# Shaping a nanobody against ribosomal protein bS20

The target was bS20, a protein of the small ribosomal subunit from Synechococcus sp., and the binder was a 122-residue nanobody. All complexes described here were modeled, and every binding outcome is a prediction drawn from those models.

Target sequence: MANNKSSKKRVEIGERNRLQNKAYKSALRTLMKRCFTACSAYIEAPGDEAKTTLTTSLNAAFSKIDKAVKRGVMHRNAGAHQKSRLSIAVKRAIEPSVS

Starting nanobody: QVQLQESGGGSVQPGGSLTLSCAASGYAPDPLYTGWFRQAPGKENEGVAAIYIKSGRTTYADSVKGRFTISRDNAKDTVYLRMNSLKPEDTAIYYCASLRFDPEREEYYTYWGQGTQVTVSS

Computed backbone of the complex, before any changes:
């Protein structure tokens, strides 16, 4: 058995890390949803304001993914996958379906 | 699961008219857009017209502007392509397609019909 002092410290560190990771994942989920919402809005009504909203949300989501990977909350390959999902959605939204 | 069914294709003489229908069935939220695409023998798939459901915005390929009109029946999940002043170069298989967003999966899906033949010949 671990001694009480070492075991208590390990539990406290583990709980702090779990809470921080949960906060990161929740924030990323919100930023990704915002980006997908901006993509759909751009598809429905293209324009400079809609494009700025889309670009701003994409950059915010990318930044959060990079920080999550750096902190070890997300594996590097999982981060690349999420960036790819966002990039594909943005490309679809910006490229015309009928010209 | 969304299914799209085209109807209204056929053969007409140059200058004639046809109206294509695209009926959606199955459970799903409204699409972002529904559009018509066509593929002539030996050519790539070409976008023809689209209607964006929330905004009501419509778009057309240059080759069909002024001749084709896309519209939607508000009471039914059905999109129409009215084709006037048809030309031999309009001969193709016409497909309807809908772009939908699944918010749970956070993915875009394009649903395609099976296609309907339009032939314009003398």
């Amino acid at each position: 058995m671990a001694n009480n002092k070492s075991s208590k410290k390990r539990v406290e560190i583990g709980e702090r890390n779990r809470l921080q990771n949960k906060a990161y994942k929740s924030a990323l989920r919100t930023l990704m949803k915002r980006c997908f919402t901006a993509c759909s809005a751009y598809i429905e009504a293209p324009g400079d304001e809609a494009k700025t909203t889309l670009t701003t949300s994409l950059n915010a989501a990318f930044s959060k993914i990079d920080k999550a990977v750096k902190r070890g909350v997300m594996h590097r390959n999982a981060g690349a996958h999420q960036k790819s999902r966002l990039s594909i959605a943005v490309k679809r939204a910006i490229e015309p379906s009928v010209s | 699961q969304v299914q799209l069914q085209e109807s209204g294709g056929g053969s007409v003489q140059p200058g004639g008219s046809l109206t294509l229908s695209c009926a959606a069935s199955g459970y799903a939220p409204d699409p972002l857009y529904t559009g018509w695409f066509r593929q002539a023998p030996g050519k790539e798939n070409e976008g023809v017209a689209a209607i964006y459901i929330k905004s009501g915005r419509t778009t057309y390929a240059d080759s069909v502007k002024g001749r084709f009109t896309i519209s939607r029946d508000n009471a039914k999940d059905t999109v129409y392509l009215r084709m006037n002043s048809l030309k031999p170069e309009d001969t193709a298989i016409y497909y309807c397609a809908s772009l939908r967003f699944d918010p749970e999966r956070e993915e875009y899906y394009t649903y395609w019909g099976q296609g309907t033949q339009v032939t314009v010949s003398s």

Residues are numbered sequentially along each chain, without an antibody numbering scheme. Mutations always refer to the nanobody.

The starting design lay against a mostly helical surface. In CDR1, L32 and Y33 packed on target I43. In CDR2, Y52, K54, S55 and R57 gathered around target E44. CDR3 reached target F36 with F101, target R85 with E106, and target R92 with L99 and Y108.

## Trial 1: P103→V

P103→V replaced a CDR3 proline that had no lasting contact with the target. The prediction marked it as affinity-reducing. Valine found no partner either, so the contacts do not explain the drop.

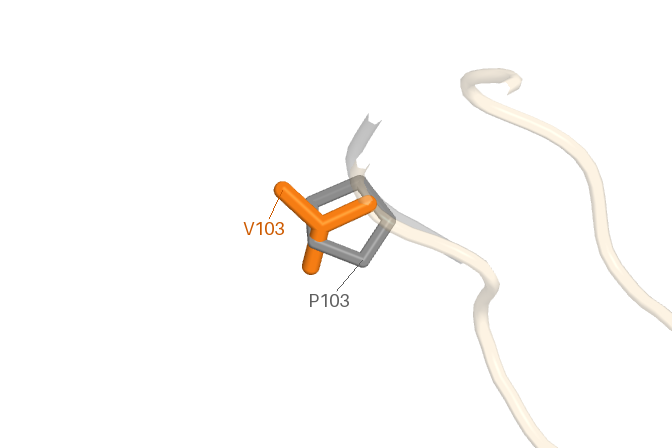
P103→V, with no target residue near enough to draw; close-ups show old side chains in gray, new ones in orange and target residues in blue. The close-ups each come from a single predicted structure, whose polar contacts are dashed; the text follows the consensus of the predictions, so the two can differ.

## Trial 2: R57→M

R57→M removed a CDR2 arginine that hydrogen-bonded to the backbone of target I43 and E44 and rested on P46. Affinity was estimated to be far below that of the starting design, and the model could not place the nanobody reliably. Methionine is long and flexible, but its side chain cannot donate those bonds.

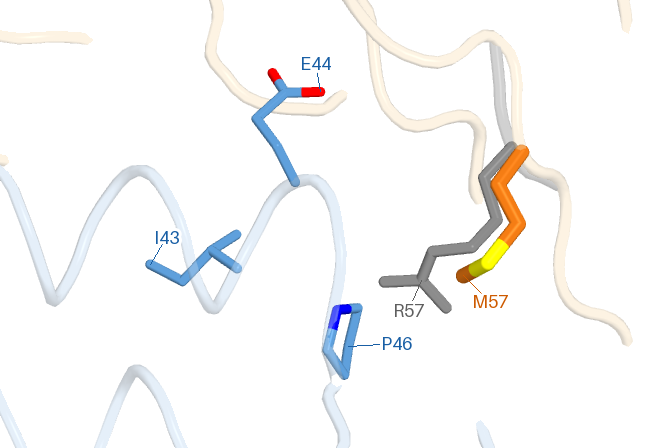
R57→M, overlaid on the earlier pose, beside target I43, E44 and P46.

## Trial 3: R57→L

R57→L swapped the same backbone-bonding arginine for a branched side chain. The predicted interaction lost much of its strength, again without a dependable pose. Both results suggest that nonpolar bulk cannot replace arginine's hydrogen bonds to the carbonyls at this helix end.

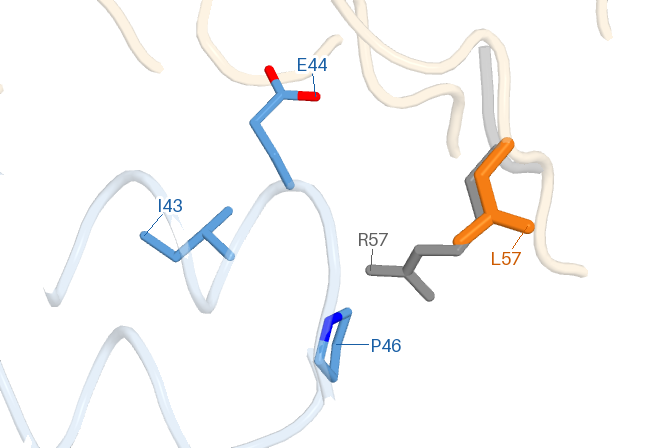
R57→L, overlaid on the earlier pose, near target I43, E44 and P46.

## Trial 4: Y52→K, T59→R, F101→H

Y52 packed on target I43 and E44 and hydrogen-bonded to S97, T59 grazed target V98, and F101 lay against target F36. With lysine, arginine and histidine in their places, predicted affinity fell steeply and the docking became uncertain. Putting polar groups against hydrophobic surface may have been costly, though no mutation was tested alone.

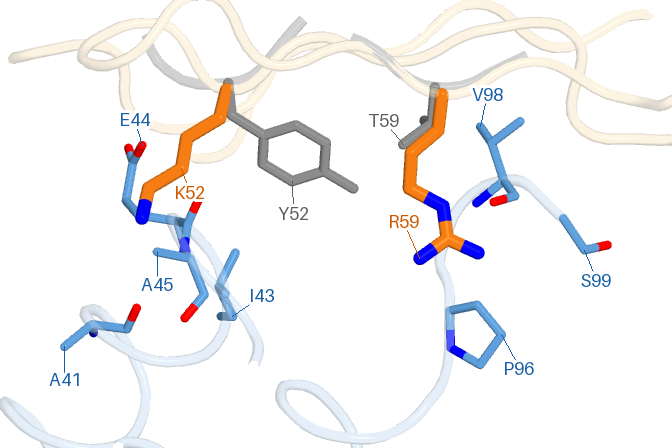
Y52→K and T59→R on the earlier pose, with target residues including I43, E44 and V98.

## Trial 5: T58→L, P103→V, E106→I

T58 and P103 had no stable target contacts. E106 packed on target F36 and held R85 through a salt bridge and a backbone hydrogen bond. Together, the three mutations tightened predicted binding, making this the best design so far.

I106 kept the backbone bond and packed on target R29, M32, K33 and F36, while the nanobody's E107 took over the salt bridge. V103 brushed target R29 and K33, and L58 touched nothing. Isoleucine plausibly suits this patch, since even arginine and lysine have nonpolar stems, but its contribution was not isolated.

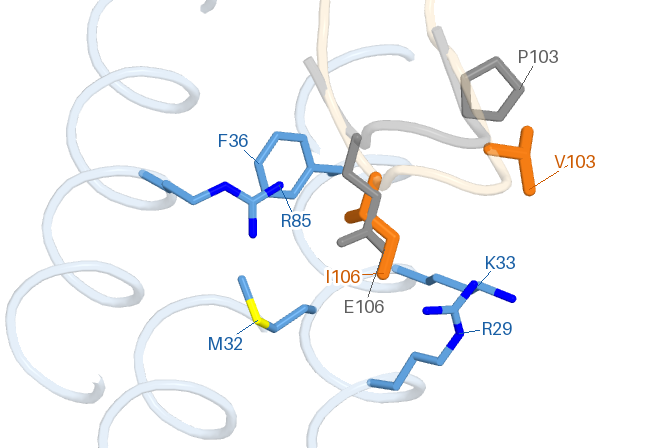
E106→I and P103→V with target R29, M32, K33, F36 and R85.

## Trial 6: T110→D

T110→D changed a CDR3 threonine with no persistent target contact. It was predicted to enhance affinity and was carried forward. D110 formed a salt bridge with target R92, probably helping by adding a complementary charge to an arginine the nanobody already packed against.

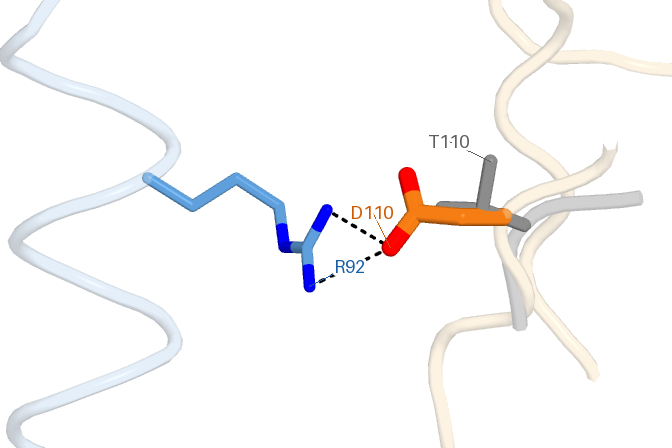
T110→D beside target R92.

## Trial 7: A28→T, P29→G, E107→I

A28 and P29 in CDR1 stayed clear of the target, while E107 paired with target R85. The triple mutant's estimated affinity was close to that of the best design so far, and it was not kept.

T28 and G29 made no contacts, and I107 only skimmed target F36 and R85. Y33 gained a hydrogen bond to target R92 and F101 reached target C39 and I43, perhaps offsetting the lost salt bridge and several CDR2 bonds to target E44.

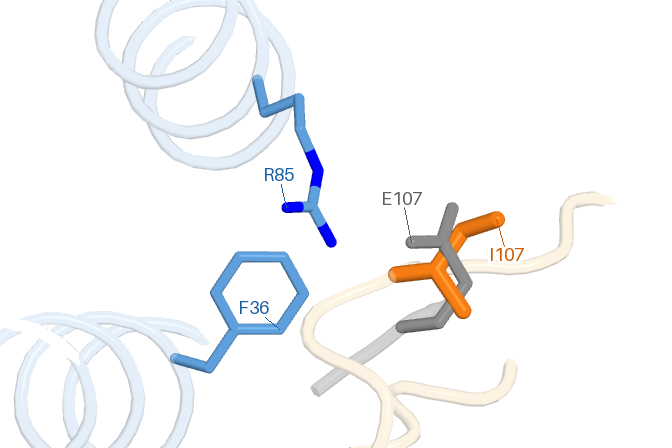
E107→I with target F36 and R85.

## Trial 8: R105→K, I106→W, Y108→H

R105 had only a glancing contact with target R85, and I106 covered the patch around target M32 and F36. Y108 packed on target F36, A89 and R92 and hydrogen-bonded to S40 and the F36 backbone. The variant's modeled interaction was much weaker, with no trustworthy pose. Tryptophan may have crowded the patch, or histidine may have fallen short of tyrosine's contacts.

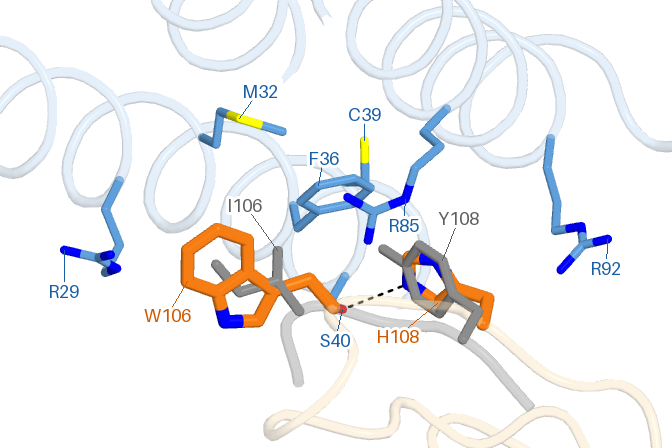
I106→W and Y108→H among target residues including M32, F36, S40 and R92.

## Trial 9: E107→I

E107→I, alone this time, removed the glutamate that paired with target R85. Predicted affinity fell. Isoleucine merely brushed target F36, and CDR2 lost bonds to target E44. Y33 and F101 gained the same contacts as in trial 7, but these apparently could not cover the losses without accompanying CDR1 mutations.

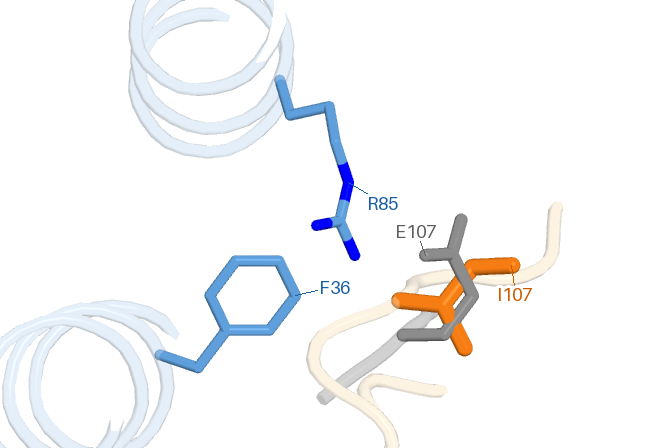
E107→I near target F36 and R85.

## Trial 10: L32→F, L99→R, V103→I

L32, L99 and V103 packed on target S40, R92 and K33, respectively. Enlarging all three greatly loosened predicted binding and left the pose unresolved. Crowding is one possible cause, and repulsion between the new R99 and target R92 is another.

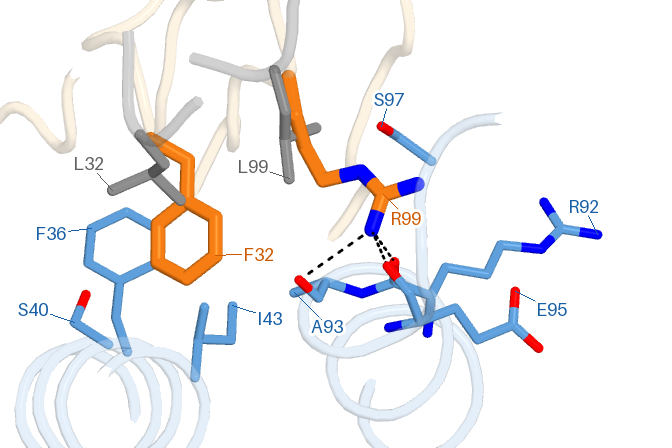
L32→F and L99→R with target residues including S40, I43 and R92.

## Trial 11: D30→G, P31→V, E107→I

D30 and P31 in CDR1 made no regular target contact, and E107 still held its salt bridge to target R85. The combination was predicted to be affinity-enhancing and became the best design so far.

G30 and V31 remained off the target, and I107 lightly touched target F36 and R85. Y33 bonded to target R92, T59 packed on target V98 and F101 reached target C39. Since E107→I alone was unfavorable, the gain seems to depend on the CDR1 mutations, perhaps through loop shape, which the contacts cannot confirm.

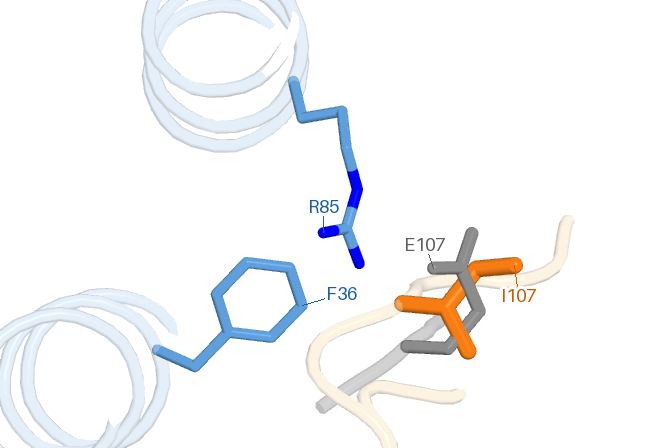
E107→I alongside target F36 and R85.

## Trial 12: R57→I, Y108→W, D110→G

R57 bonded to the backbone of target I43 and E44, Y108 packed on target I88, A89 and R92, and D110 paired with that arginine. The variant's estimated affinity was far lower, and no convincing pose emerged. It gave up two polar anchors that single mutations had already supported, so tryptophan's own effect is unknown.

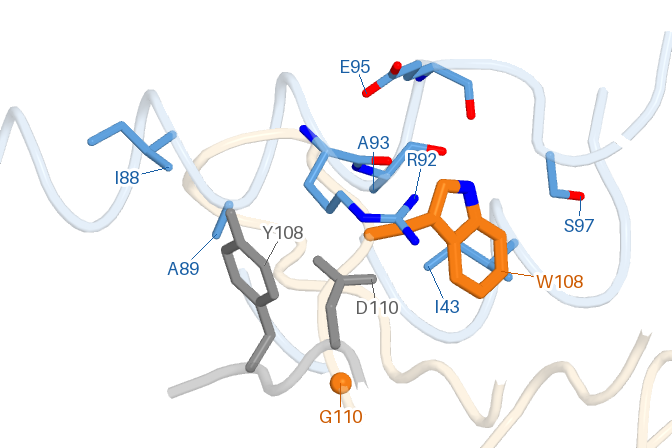
Y108→W and D110→G on the earlier pose, with target residues including I88, A89 and R92.

## Trial 13: A50→M

A50→M lengthened a side chain that just reached target V98. The predicted interaction kept about the same strength, and the mutation was not retained. M50 packed on target S97 and V98, but the nanobody's F37 and T59 lost their contacts there, suggesting an even trade.

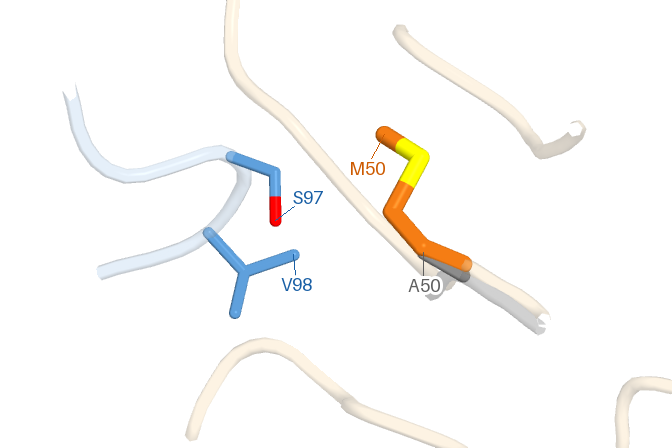
A50→M with target S97 and V98.

## Trial 14: T59→F

T59→F put an aromatic ring where threonine had packed on target V98. Predicted affinity dropped sharply. F59 made no steady contact, R57 lost its bond to the target I43 backbone, and Y33 left target S97. Although F37 picked up target V98, the ring may have unsettled the surrounding fit.

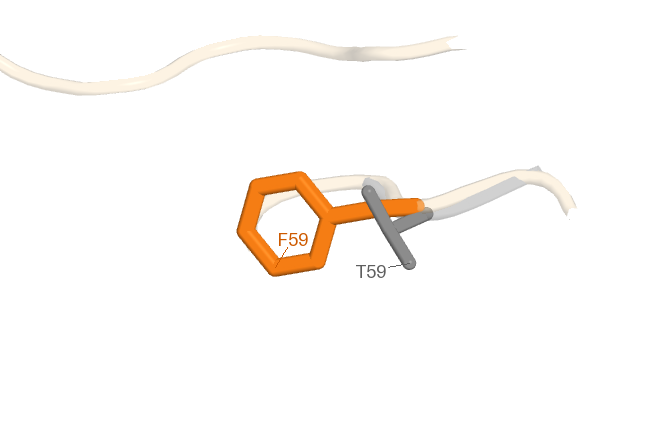
T59→F, with the old binder laid onto the new pose and no target residue near enough to draw.

## Trial 15: Y33→R, I106→E, D110→T

Y33 bonded to target R92 and packed on S97, I106 covered target M32, K33 and F36, and D110 paired with target R92. Mutating all three loosened predicted binding substantially.

R33 scarcely reached target S97. E106 regained its salt bridge to target R85 but packed only on F36, and T110 offered target R92 just a hydrogen bond. The recovered charge pair apparently could not make up for the other losses.

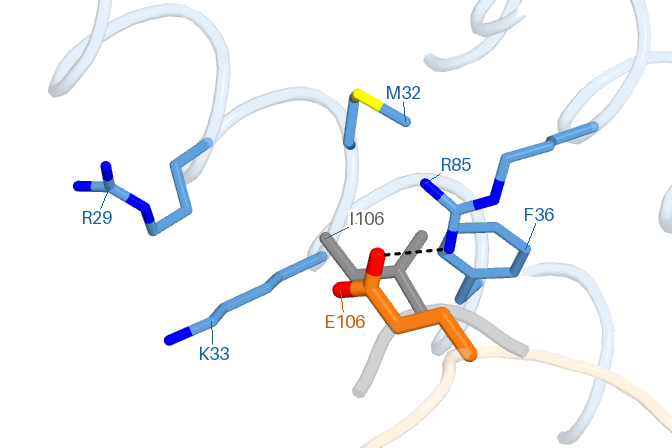
I106→E with target R29, M32, K33, F36 and R85.

## Trial 16: Y52→Q, L99→V, Y108→A

Y52 contacted target I43, E44 and S97, L99 lay on target R92, and Y108 spanned target I88, A89 and R92. The set was predicted to be strongly affinity-reducing. V99 kept its partner, but Q52 retained only target I43 and A108 only target A89. The smaller side chains probably left too much surface uncovered.

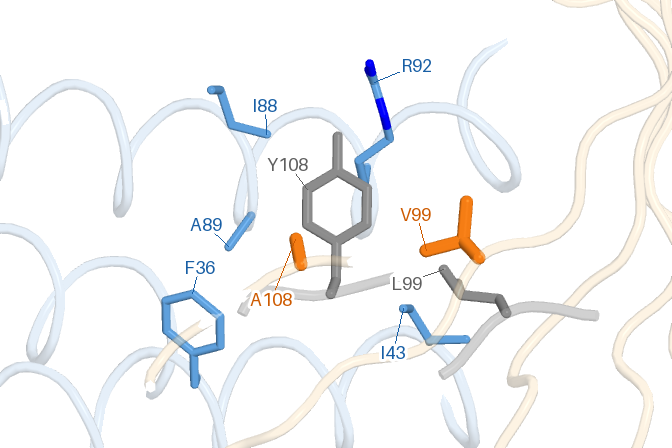
Y108→A and L99→V with target residues including I88, A89 and R92.

## Trial 17: S55→N, R57→F, D102→N

S55 hydrogen-bonded to target E44, R57 held the backbone of target I43 and E44, and D102 grazed target F36. Estimated affinity was far below that of the best design so far, with the nanobody's placement in doubt. This fits the earlier losses of R57, although the two asparagines may have contributed.

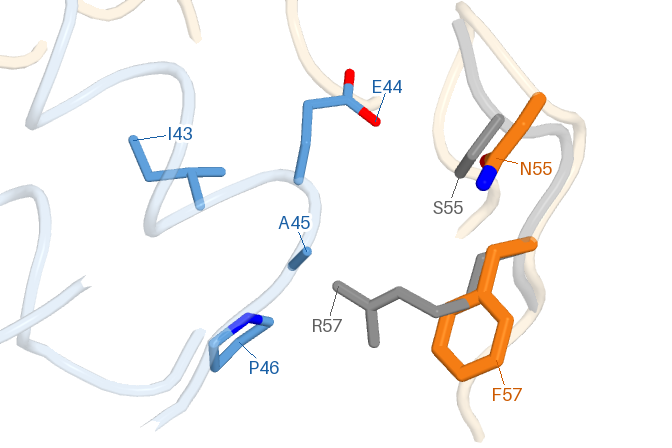
R57→F and S55→N on the earlier pose, beside target I43, E44, A45 and P46.

## Trial 18: L99→Y

L99→Y enlarged the leucine resting on target R92. The modeled interaction lost a great deal of strength. Y99 still packed on that arginine, but Y33 lost target R92 and S97 and shifted to P96, while Y52 lost target E44. The ring probably displaced its neighbors.

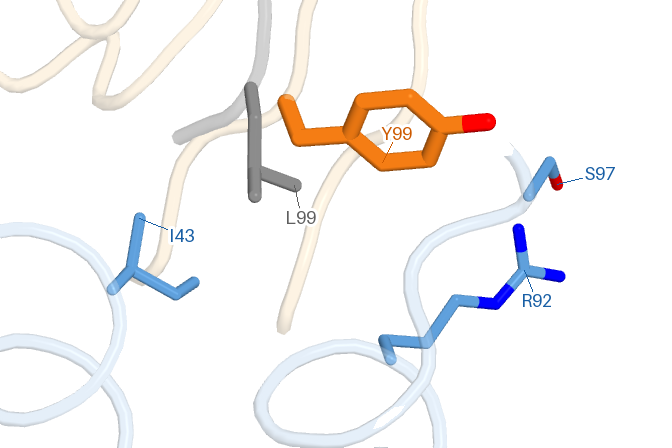
L99→Y with target I43, R92 and S97.

## Trial 19: S55→G, V103→I, D110→Y

S55 bonded to target E44, V103 packed on target K33 and F36, and D110 paired with target R92. Predicted affinity fell heavily for this variant, which had no reliable pose. Losing the serine hydroxyl and the aspartate charge is a plausible cause, though the larger I103 could also have mattered.

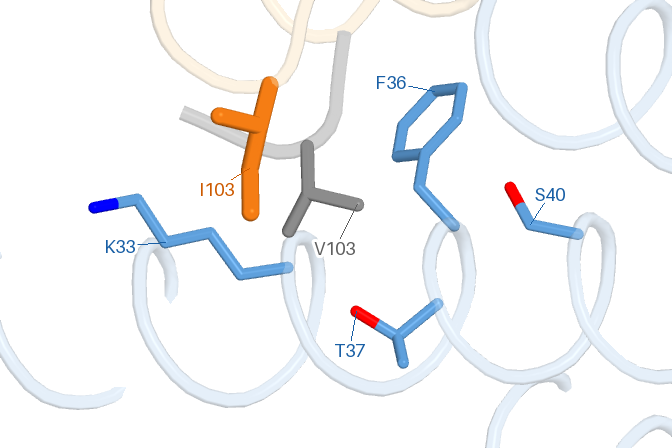
V103→I with target K33, F36, T37 and S40.

## The final design and what the target wants

The best design overall came from trial 11 and carried D30→G, P31→V, T58→L, P103→V, E106→I, E107→I and T110→D. Its interface was modeled with confidence, and it was predicted to bind far better than the start.

Final nanobody: QVQLQESGGGSVQPGGSLTLSCAASGYAPGVLYTGWFRQAPGKENEGVAAIYIKSGRLTYADSVKGRFTISRDNAKDTVYLRMNSLKPEDTAIYYCASLRFDVERIIYYDYWGQGTQVTVSS

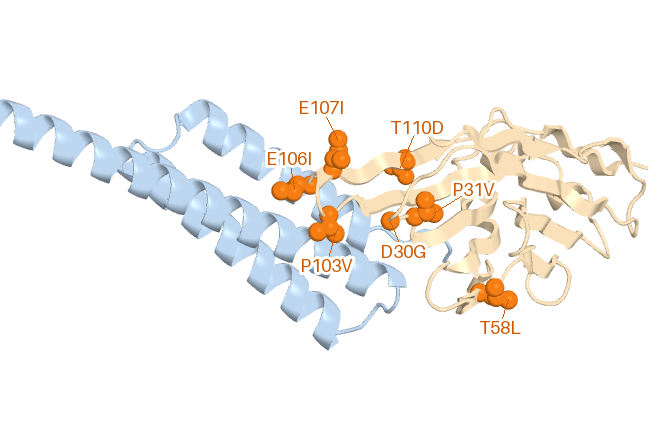
The final complex, with the target in pale blue, the nanobody in pale orange and its changed side chains as orange spheres.

The predictions favor polar anchors flanking hydrophobic packing. Arginine at nanobody position 57 holds the backbone of target I43 and E44, supported by S55 bonding to target E44. Aspartate at 110 pairs with target R92. Single mutations back the choices at 57 and 110.

Around target M32, K33 and F36, the models favor nonpolar F101, V103 and I106, while tyrosines at 33, 52 and 108 cover target I43, A89, R92 and S97. That evidence comes mostly from combined mutations. V103 and I107 belong with their accompanying changes, since each lowered predicted affinity alone.

The predictions argue against nonpolar replacements for R57, against aromatic rings in place of T59 or L99, and against trimming Y52 and Y108 together.